Researcher: A phenylalanine on the target's first helix lies among the hydrophobic side chains of a nanobody's loops. The target is a DUF493 domain-containing protein from Flavobacteriales.

Its sequence is: MSKSTESFYLRLKEQLDNSTKWPSNYKFKFILKSNSKDQKKLIEIFKNLKTKIYTNHSSTKKFTSFTILVELNSSDHVIQIYKLASEIDGIISL

The starting nanobody is: DVQLVESGGGLVQPGGSLRLSCAASGFTDIFYLMGWFRQAPGKEREFIGAIAGFTVFPYYADSEQGRFTISRDNSKNTLYLQMNSLRPEDTAVYYCAKFDDDGADLEQLGDFKYWGQGTLVTVSS

The predicted pose of the binder on its target:
């Protein structure tokens, strides 16, 4: 993980802790290519969490967006999830 | 307000190279997606590729053949398009754009909310 990537997560942690009281509901939004085996990898990250997951196929049908609502106890947990998701080739986090 | 300003366009000979820049301002989001499009005369605007703010790995249209490279410099809030081995058919106005937070399709023009004015690239002898 590069130095610029770690500084990105440090800025995210600061922003989250300045704006959020924990525990809190957090909304993740990810976009992956449709029919990717990587969609299973994304869902697996959340397997032990109580989530609401909404999917939407894009208009060209090349992409599927995932909106994942979950209650988390800390900004560190949010960042851990982003780090795990970032290991999925081609994932877009929004 | 979000503002995007492209620069670096001009006249270049076939086989040449050009680097386009997109200076972005007016947003504080840590998570964002920005893309490059182009529009050749008489054609519809065409997706080239996009890159997210937290990763270095861009997504390219399936039609892209490895001549173009997208990168960004988050410290300057600037998006780049490096174009190599240019051909006359690359003549177009090149646009940068910022993805809508509610968007779902990286290739769909309507899922990009903010657009620059464009910069003209002419590839000719």
């Amino acid at each position: 993980m590069s130095k610029s990537t770690e500084s990105f997560y440090l800025r995210l942690k600061e922003q989250l802790d300045n704006s959020t009281k924990w525990p809190s509901n957090y909304k993740f939004k990810f976009i992956l290519k449709s029919n990717s085996k990587d969609q299973k990898k994304l869902i697996e990250i959340f397997k032990n969490l109580k989530t609401k997951i909404y999917t939407n196929h894009s208009s060209t049908k090349k992409f599927t967006s995932f909106t994942i609502l979950v209650e988390l106890n800390s900004s560190d947990h949010v960042i851990q999830i982003y780090k795990l998701a970032s290991e999925i080739d081609g994932i877009i986090s929004l | 307000d979000v503002q995007l300003v492209e620069s670096g366009g001009g006249l270049v000979q076939p086989g040449g190279s050009l680097r386009l820049s997109c200076a972005a301002s007016g947003f504080t989001d840590i998570f964002y997606l920005m893309g490059w499009f182009r529009q050749a005369p008489g054609k519809e605007r065409e997706f080239i590729g996009a890159i997210a703010g937290f990763t270095v790995f861009p997504y390219y249209a399936d039609s892209e053949q490895g001549r173009f490279t997208i990168s960004r410099d988050n410290s300057k809030n600037t998006l780049y398009l490096q174009m190599n081995s240019l051909r006359p058919e690359d003549t177009a106005v090149y646009y940068c754009a910022k993805f809508d937070d509610d968007g779902a399709d990286l290739e769909q023009l309507g899922d990009f909310k903010y657009w620059g004015q464009g910069t003209l690239v002419t590839v000719s002898s």

How do the two meet?

Modeller: That phenylalanine is F8, and the binder's CDR1 and CDR2 loops both reach it. CDR3 lies across the target's strands, around K29, I31 and F63, and extends to the loop carrying S58 and T60. All structures here are modelled, and every verdict on binding is computed from them rather than measured. Residues are numbered sequentially along each chain, not by an antibody scheme. Each trial mutates the binder and is compared with the parent sequence, the best design so far.

Researcher: What does G53->S do in CDR2?

Modeller: It brings a large predicted gain and enters the parent sequence. Glycine and serine both only graze target F8, so the contacts don't explain it. Serine may restrict a flexible backbone while adding little bulk.

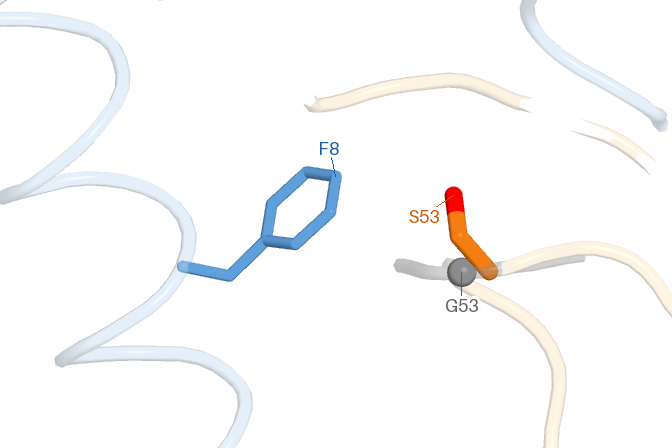
G53->S beside target F8, with the old side chain in gray, the new one in orange and target residues in blue. The close-ups each come from a single predicted structure, whose polar contacts are dashed; the text counts only contacts that most of the models share.

Researcher: And S53->T with Y59->R, both in CDR2?

Modeller: Predicted affinity is lower. T53 makes fuller contact with target F8. Binder Y59 rests against target K33 and F63, whereas arginine keeps F63 but brings a positive charge near target K33 and K62. Binder D105 also loses some contact with target T60. Repulsion is a plausible cause, though neither mutation is isolated.

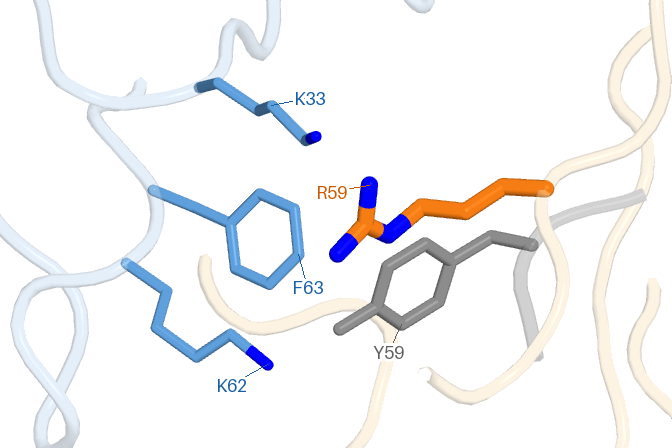
Y59->R with target K33, K62 and F63.

Researcher: What about T55->N in the same loop?

Modeller: It scores about level with the parent sequence, so T55 stays. Threonine has no stable partner, while asparagine hydrogen-bonds to the backbone of target I91. Binder A52 loses contact with target I92, which may offset the new bond.

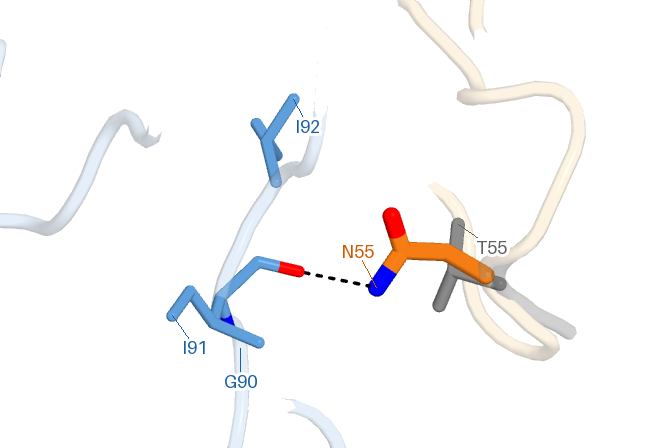
T55->N with target G90, I91 and I92.

Researcher: Suppose F31->V in CDR1 comes with D102->W in CDR3.

Modeller: That is a predicted loss. Binder F31 nestles among target F8, L12, Y82, S93 and L94, and valine reaches only L12 and L94. Binder D102 skims target K29, while tryptophan lies against target T67. Elsewhere, binder L33 gains a contact, and A52, Y59 and D105 lose some. An underfilled hydrophobic patch could be responsible, but so could the tryptophan.

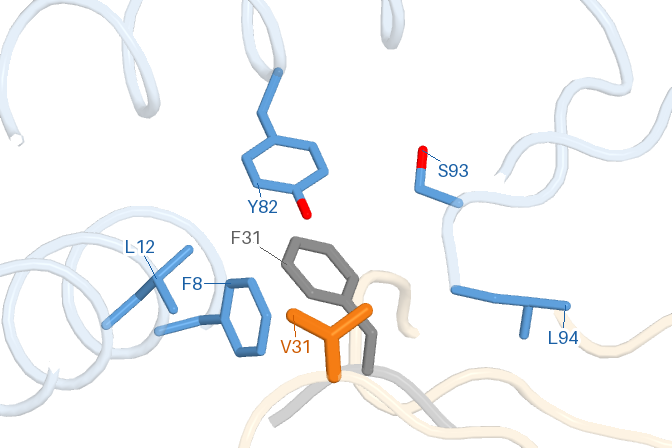
F31->V with target F8, L12, Y82, S93 and L94.

Researcher: How does L33->R fare in CDR1?

Modeller: It scores far below the parent sequence. Leucine sits against target I92. Arginine instead meets target K29 and L94, hydrogen-bonding to the L94 backbone, and the whole binder shifts. Binder A52 and Y59 find new contacts, but I30 comes away from target F8, L12 and Q15. Accommodating a long, charged side chain seems to cost CDR1 part of its hold on the helix.

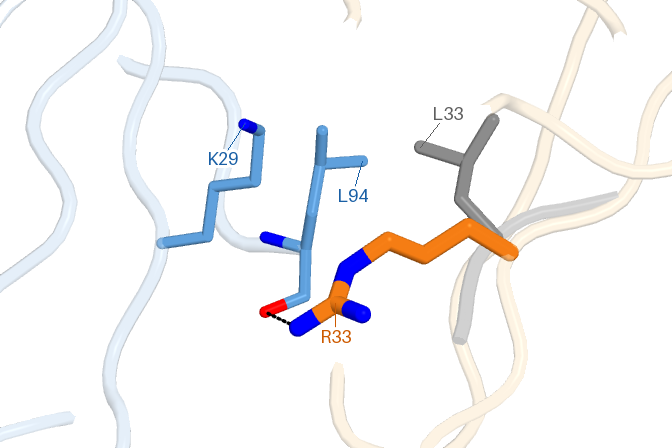
L33->R with target K29 and L94, the old binder laid onto the new pose.

Researcher: What happens with I30->D, also in CDR1?

Modeller: Predicted affinity is lower. Isoleucine spans F8, R11, L12 and Q15 on the target helix, and aspartate retains only F8. No salt bridge to R11 appears, so this surface probably suits a nonpolar side chain better than an opposite charge.

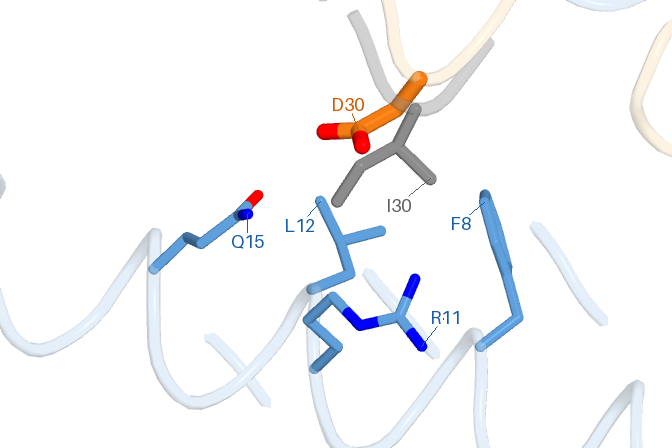
I30->D with target F8, R11, L12 and Q15.

Researcher: And D101->Y together with G103->D, in CDR3?

Modeller: The pair gives a large predicted loss. In the parent sequence, both positions hydrogen-bond to target K29 through their backbones. The variant can't be placed reliably, so its contacts are unknown. Either mutation might distort the loop, and glycine in particular allows backbone angles that other residues resist.

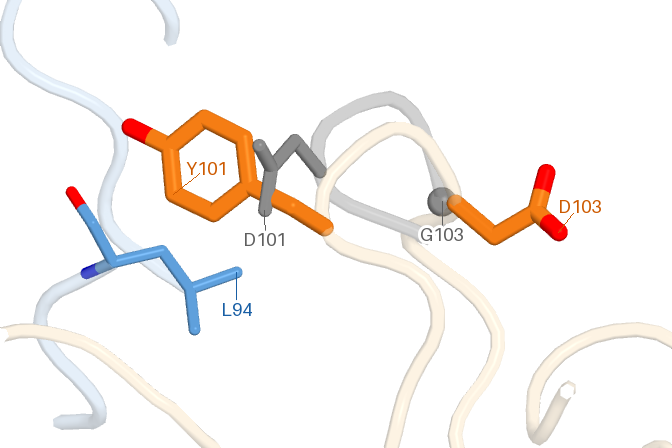
D101->Y and G103->D, with target L94.

Researcher: What does D105->S do, further along CDR3?

Modeller: Predicted affinity is much lower. Aspartate hydrogen-bonds to target S58, S59 and T60, including the T60 backbone. Serine merely rests against S58, although binder Q108 picks up a bond to S59. A carboxylate can accept bonds from several donors at once, which a short hydroxyl side chain probably can't match.

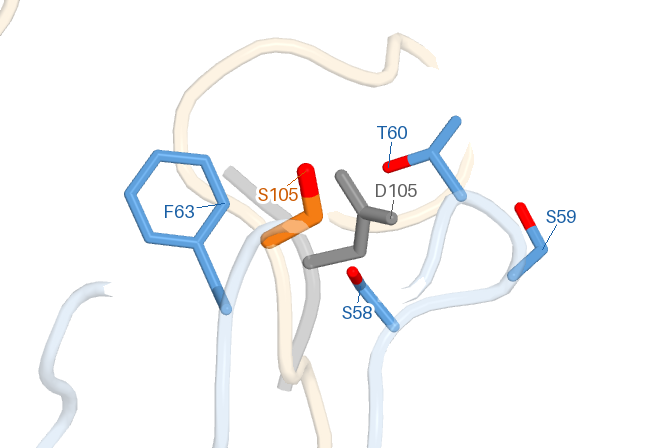
D105->S with target S58, S59, T60 and F63.

Researcher: How about F99->W, near the start of CDR3?

Modeller: It scores far below the parent sequence. Both rings contact target I31 and L94. With tryptophan, however, binder A52 leaves target I92, and binder D105 loses its bonds to target S58 and the T60 backbone. The larger ring may push other parts of the interface out of position.

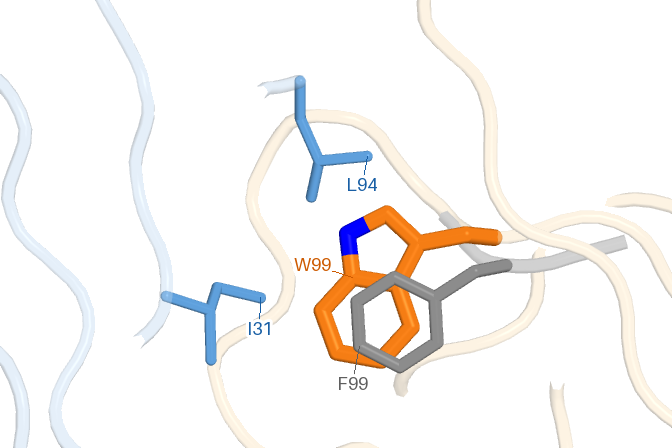
F99->W with target I31 and L94.

Researcher: What if F31->M is combined with S53->H?

Modeller: The result is a predicted loss. Methionine keeps target Y82, S93 and L94 but gives up F8 and L12. Histidine adds a hydrogen bond to target R11, where serine only brushes F8. Binder F54, D105 and L106 also shed contacts. Both trials replacing F31 suggest that its ring matters, though each includes a second mutation.

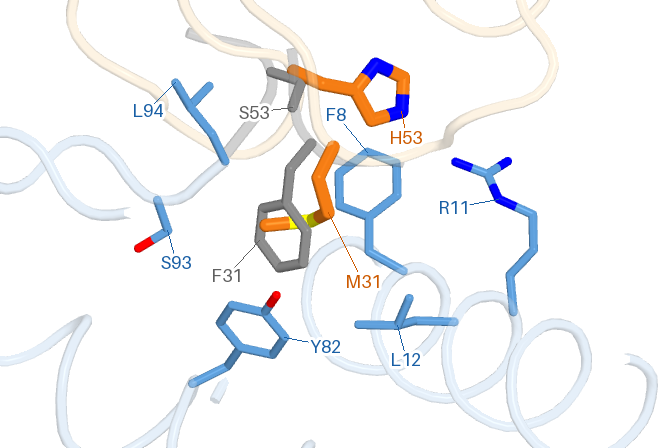
F31->M and S53->H with target F8, R11, L12, Y82, S93 and L94.

Researcher: And T28->V in CDR1 with D105->R?

Modeller: Predicted affinity is far lower. The parent sequence bonds the T28 backbone to target Q15 and D105 to the target's serine and threonine loop, while the variant has no dependable placement. Arginine is a long hydrogen-bond donor and seems a poor substitute for a compact acceptor, but the valine may contribute too.

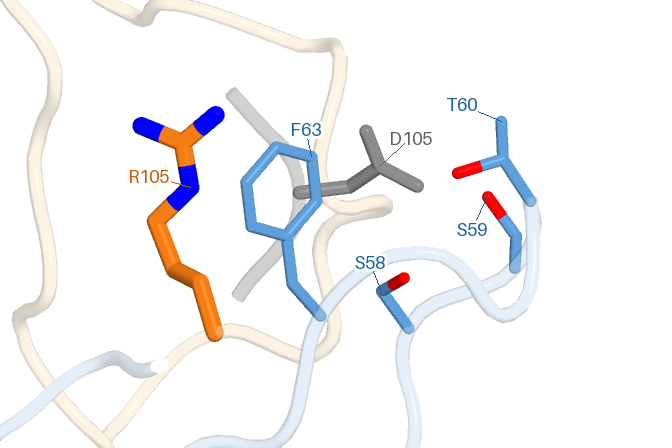
D105->R with target S58, S59, T60 and F63, the variant laid onto the earlier design's pose.

Researcher: What comes of F99->V?

Modeller: A large predicted loss. Phenylalanine covers target I31 and L94, and with valine no trustworthy arrangement emerges. Taken with the tryptophan trial, this suggests a space closely sized for phenylalanine.

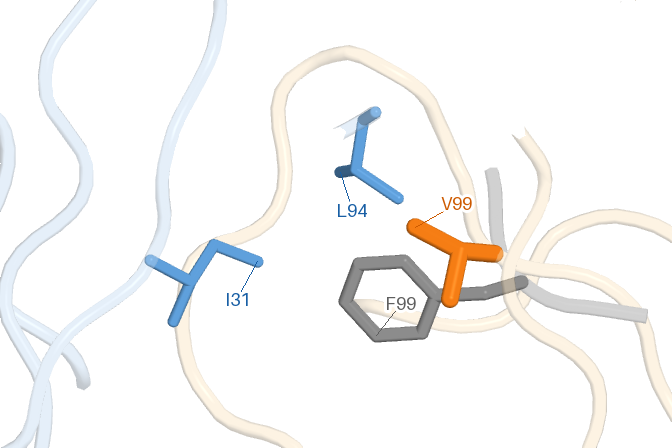
F99->V with target I31 and L94.

Researcher: How does Y59->K do on its own?

Modeller: It scores below the parent sequence. Lysine abandons the tyrosine's partners, target K33 and F63, for G90 and I92. Binder A52 loses I92, and binder D105 loses part of its contact with target T60. As with arginine, a positive side chain seems ill suited to a patch bordered by lysines.

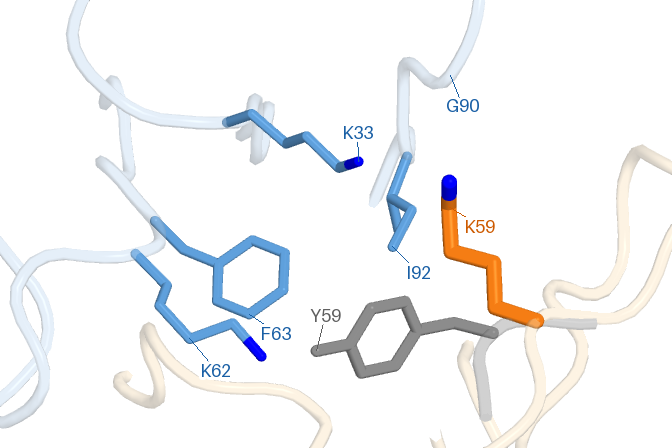
Y59->K with target K33, K62, F63, G90 and I92.

Researcher: And I30->L?

Modeller: Predicted affinity is essentially unchanged, and I30 stays. Leucine meets the same target residues, F8, R11, L12 and Q15. Given the aspartate result, nonpolar bulk appears to matter more here than where the side chain branches.

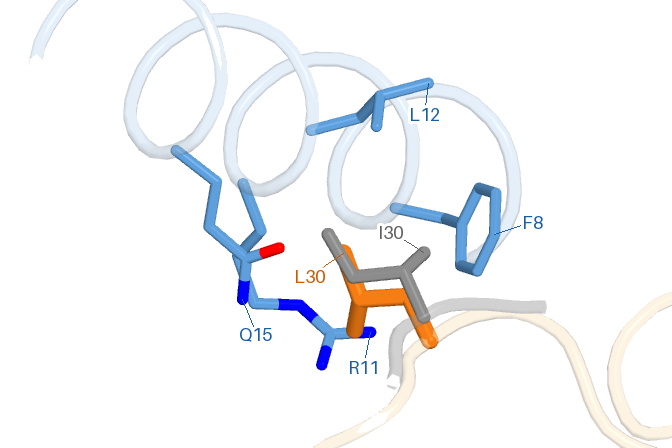
I30->L with target F8, R11, L12 and Q15.

Researcher: What about K113->D, at the far end of CDR3?

Modeller: That gives a large predicted loss. Neither residue has a lasting contact with the target, and the only difference is that binder A52 parts from target I92. The contacts don't account for a change this size, though an effect on the shape of CDR3 is possible.

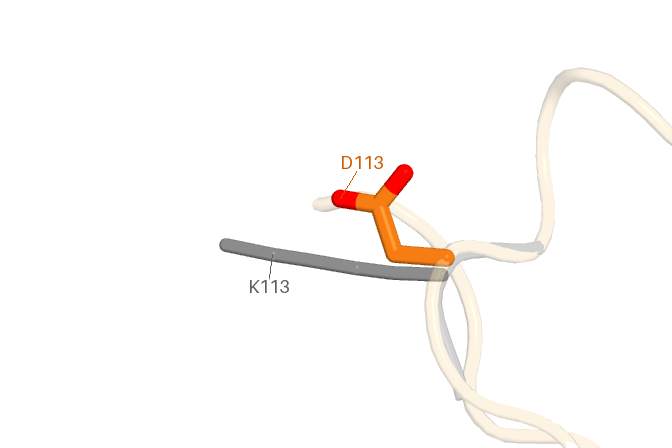
K113->D, with no target residue close enough to be drawn.

Researcher: Suppose Y59->W is paired with D102->Y.

Modeller: The pair scores far below the parent sequence. Tryptophan keeps target K33 and F63 and adds G90 and I92. Y102 only skims target K27 and K29, much as aspartate skims K29, and binder Q108 gains a bond to target S59. These contacts leave the result unexplained, and they show that more contact need not mean higher predicted affinity.

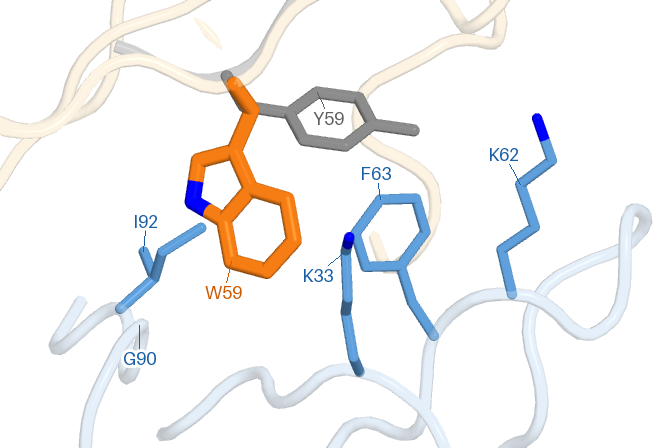
Y59->W with target K33, K62, F63, G90 and I92.

Researcher: What do Y32->E in CDR1 and D105->G do together?

Modeller: Predicted affinity is much lower. Y32 lightly touches target S93 and L94, and glutamate finds no steady partner. Glycine loses the aspartate's hydrogen bonds and just grazes target S58 and F63. Binder A52, F54 and L106 lose contacts too. This agrees with the D105->S trial, although the share due to Y32->E is unknown.

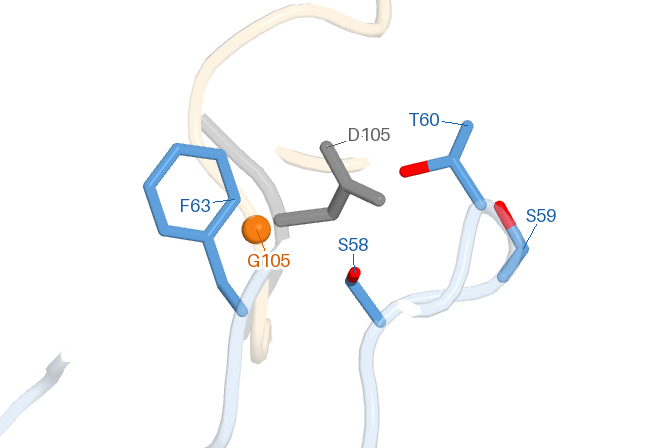
D105->G with target S58, S59, T60 and F63.

Researcher: How does A104->V fare in CDR3?

Modeller: It is a predicted gain and joins S53 in the parent sequence. Alanine contacts only target S58, while valine also reaches N56 and S65. Binder D102 gains a backbone bond to target K29, although D105 loses its bond to target S58 and some contact with T60. Covering more of the strand surface plausibly outweighs those losses.

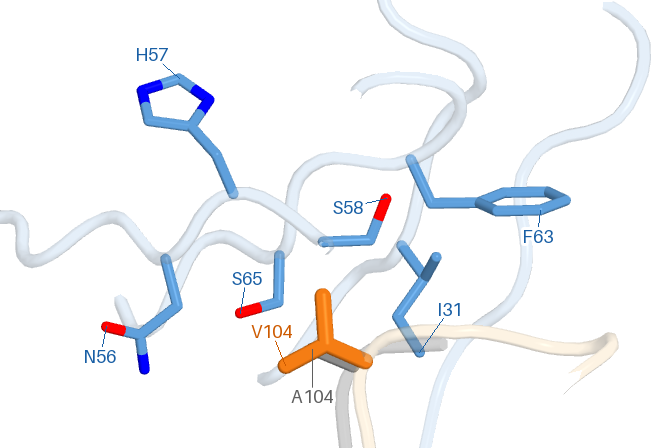
A104->V with target I31, N56, H57, S58, F63 and S65.

Researcher: And F54->L with F57->K, in CDR2?

Modeller: This scores above the new parent sequence, and both mutations are kept. L54 retains target F8 and Y82, trading S86, I91 and S93 for Y9. F57 has no stable partner, whereas lysine forms a salt bridge with target D89. Binder D105 regains its bond to target S58, and D102 loses its bond to target K29. The charge pair, the leucine's fit or both could be responsible.

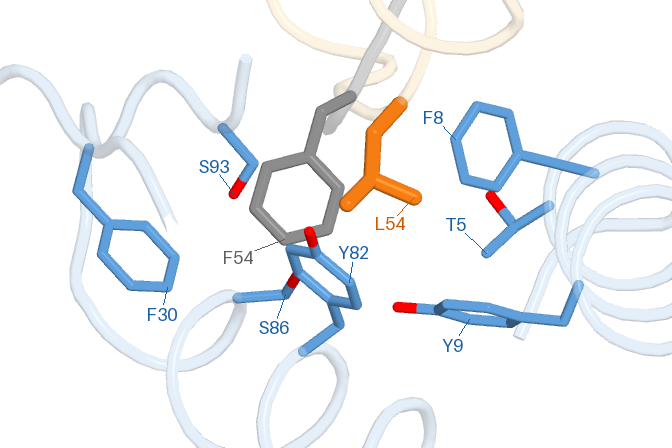
F54->L with target T5, F8, Y9, F30, Y82, S86 and S93.

Researcher: Which design is best overall?

Modeller: The one carrying G53->S, F54->L, F57->K and A104->V. Its predicted affinity is far higher than the starting nanobody's, and its interface is modelled with confidence.

Its sequence is: DVQLVESGGGLVQPGGSLRLSCAASGFTDIFYLMGWFRQAPGKEREFIGAIASLTVKPYYADSEQGRFTISRDNSKNTLYLQMNSLRPEDTAVYYCAKFDDDGVDLEQLGDFKYWGQGTLVTVSS

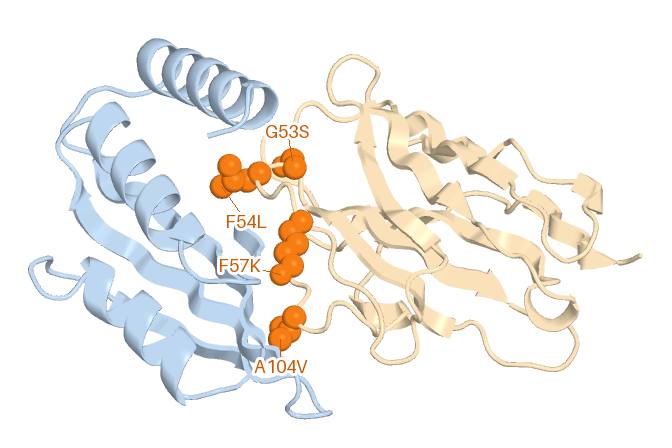
The whole final complex, with the target in pale blue, the binder in pale orange and side chains that differ from the start as orange spheres.

Researcher: So what does this target want from a binder?

Modeller: The predictions favor closely fitted hydrophobic side chains with specific polar contacts around them. On the target helix around F8, that means isoleucine or leucine at binder position 30 and, probably, phenylalanine at 31. Over target I31, I92 and L94, it means binder L33 and F99, supported by A52 and L106, which no trial varies.

In CDR3, they favor aspartate at 105 for the target's S58 to T60 loop, valine at 104, and a backbone at 101 and 103 that can bond to target K29. In CDR2, they favor serine at 53, tyrosine at 59, and L54 together with a K57 facing target D89. Binder D62 and E107, also untested, supply negative charge for the target's K33 and K62 patch.

They disfavor aspartate at binder position 30, arginine at 33, positive charge at 59, a larger or smaller side chain at 99, and removal of the carboxylate at 105. Binder K113 is best kept too, since reversing its charge brings a large predicted loss even without a steady target contact.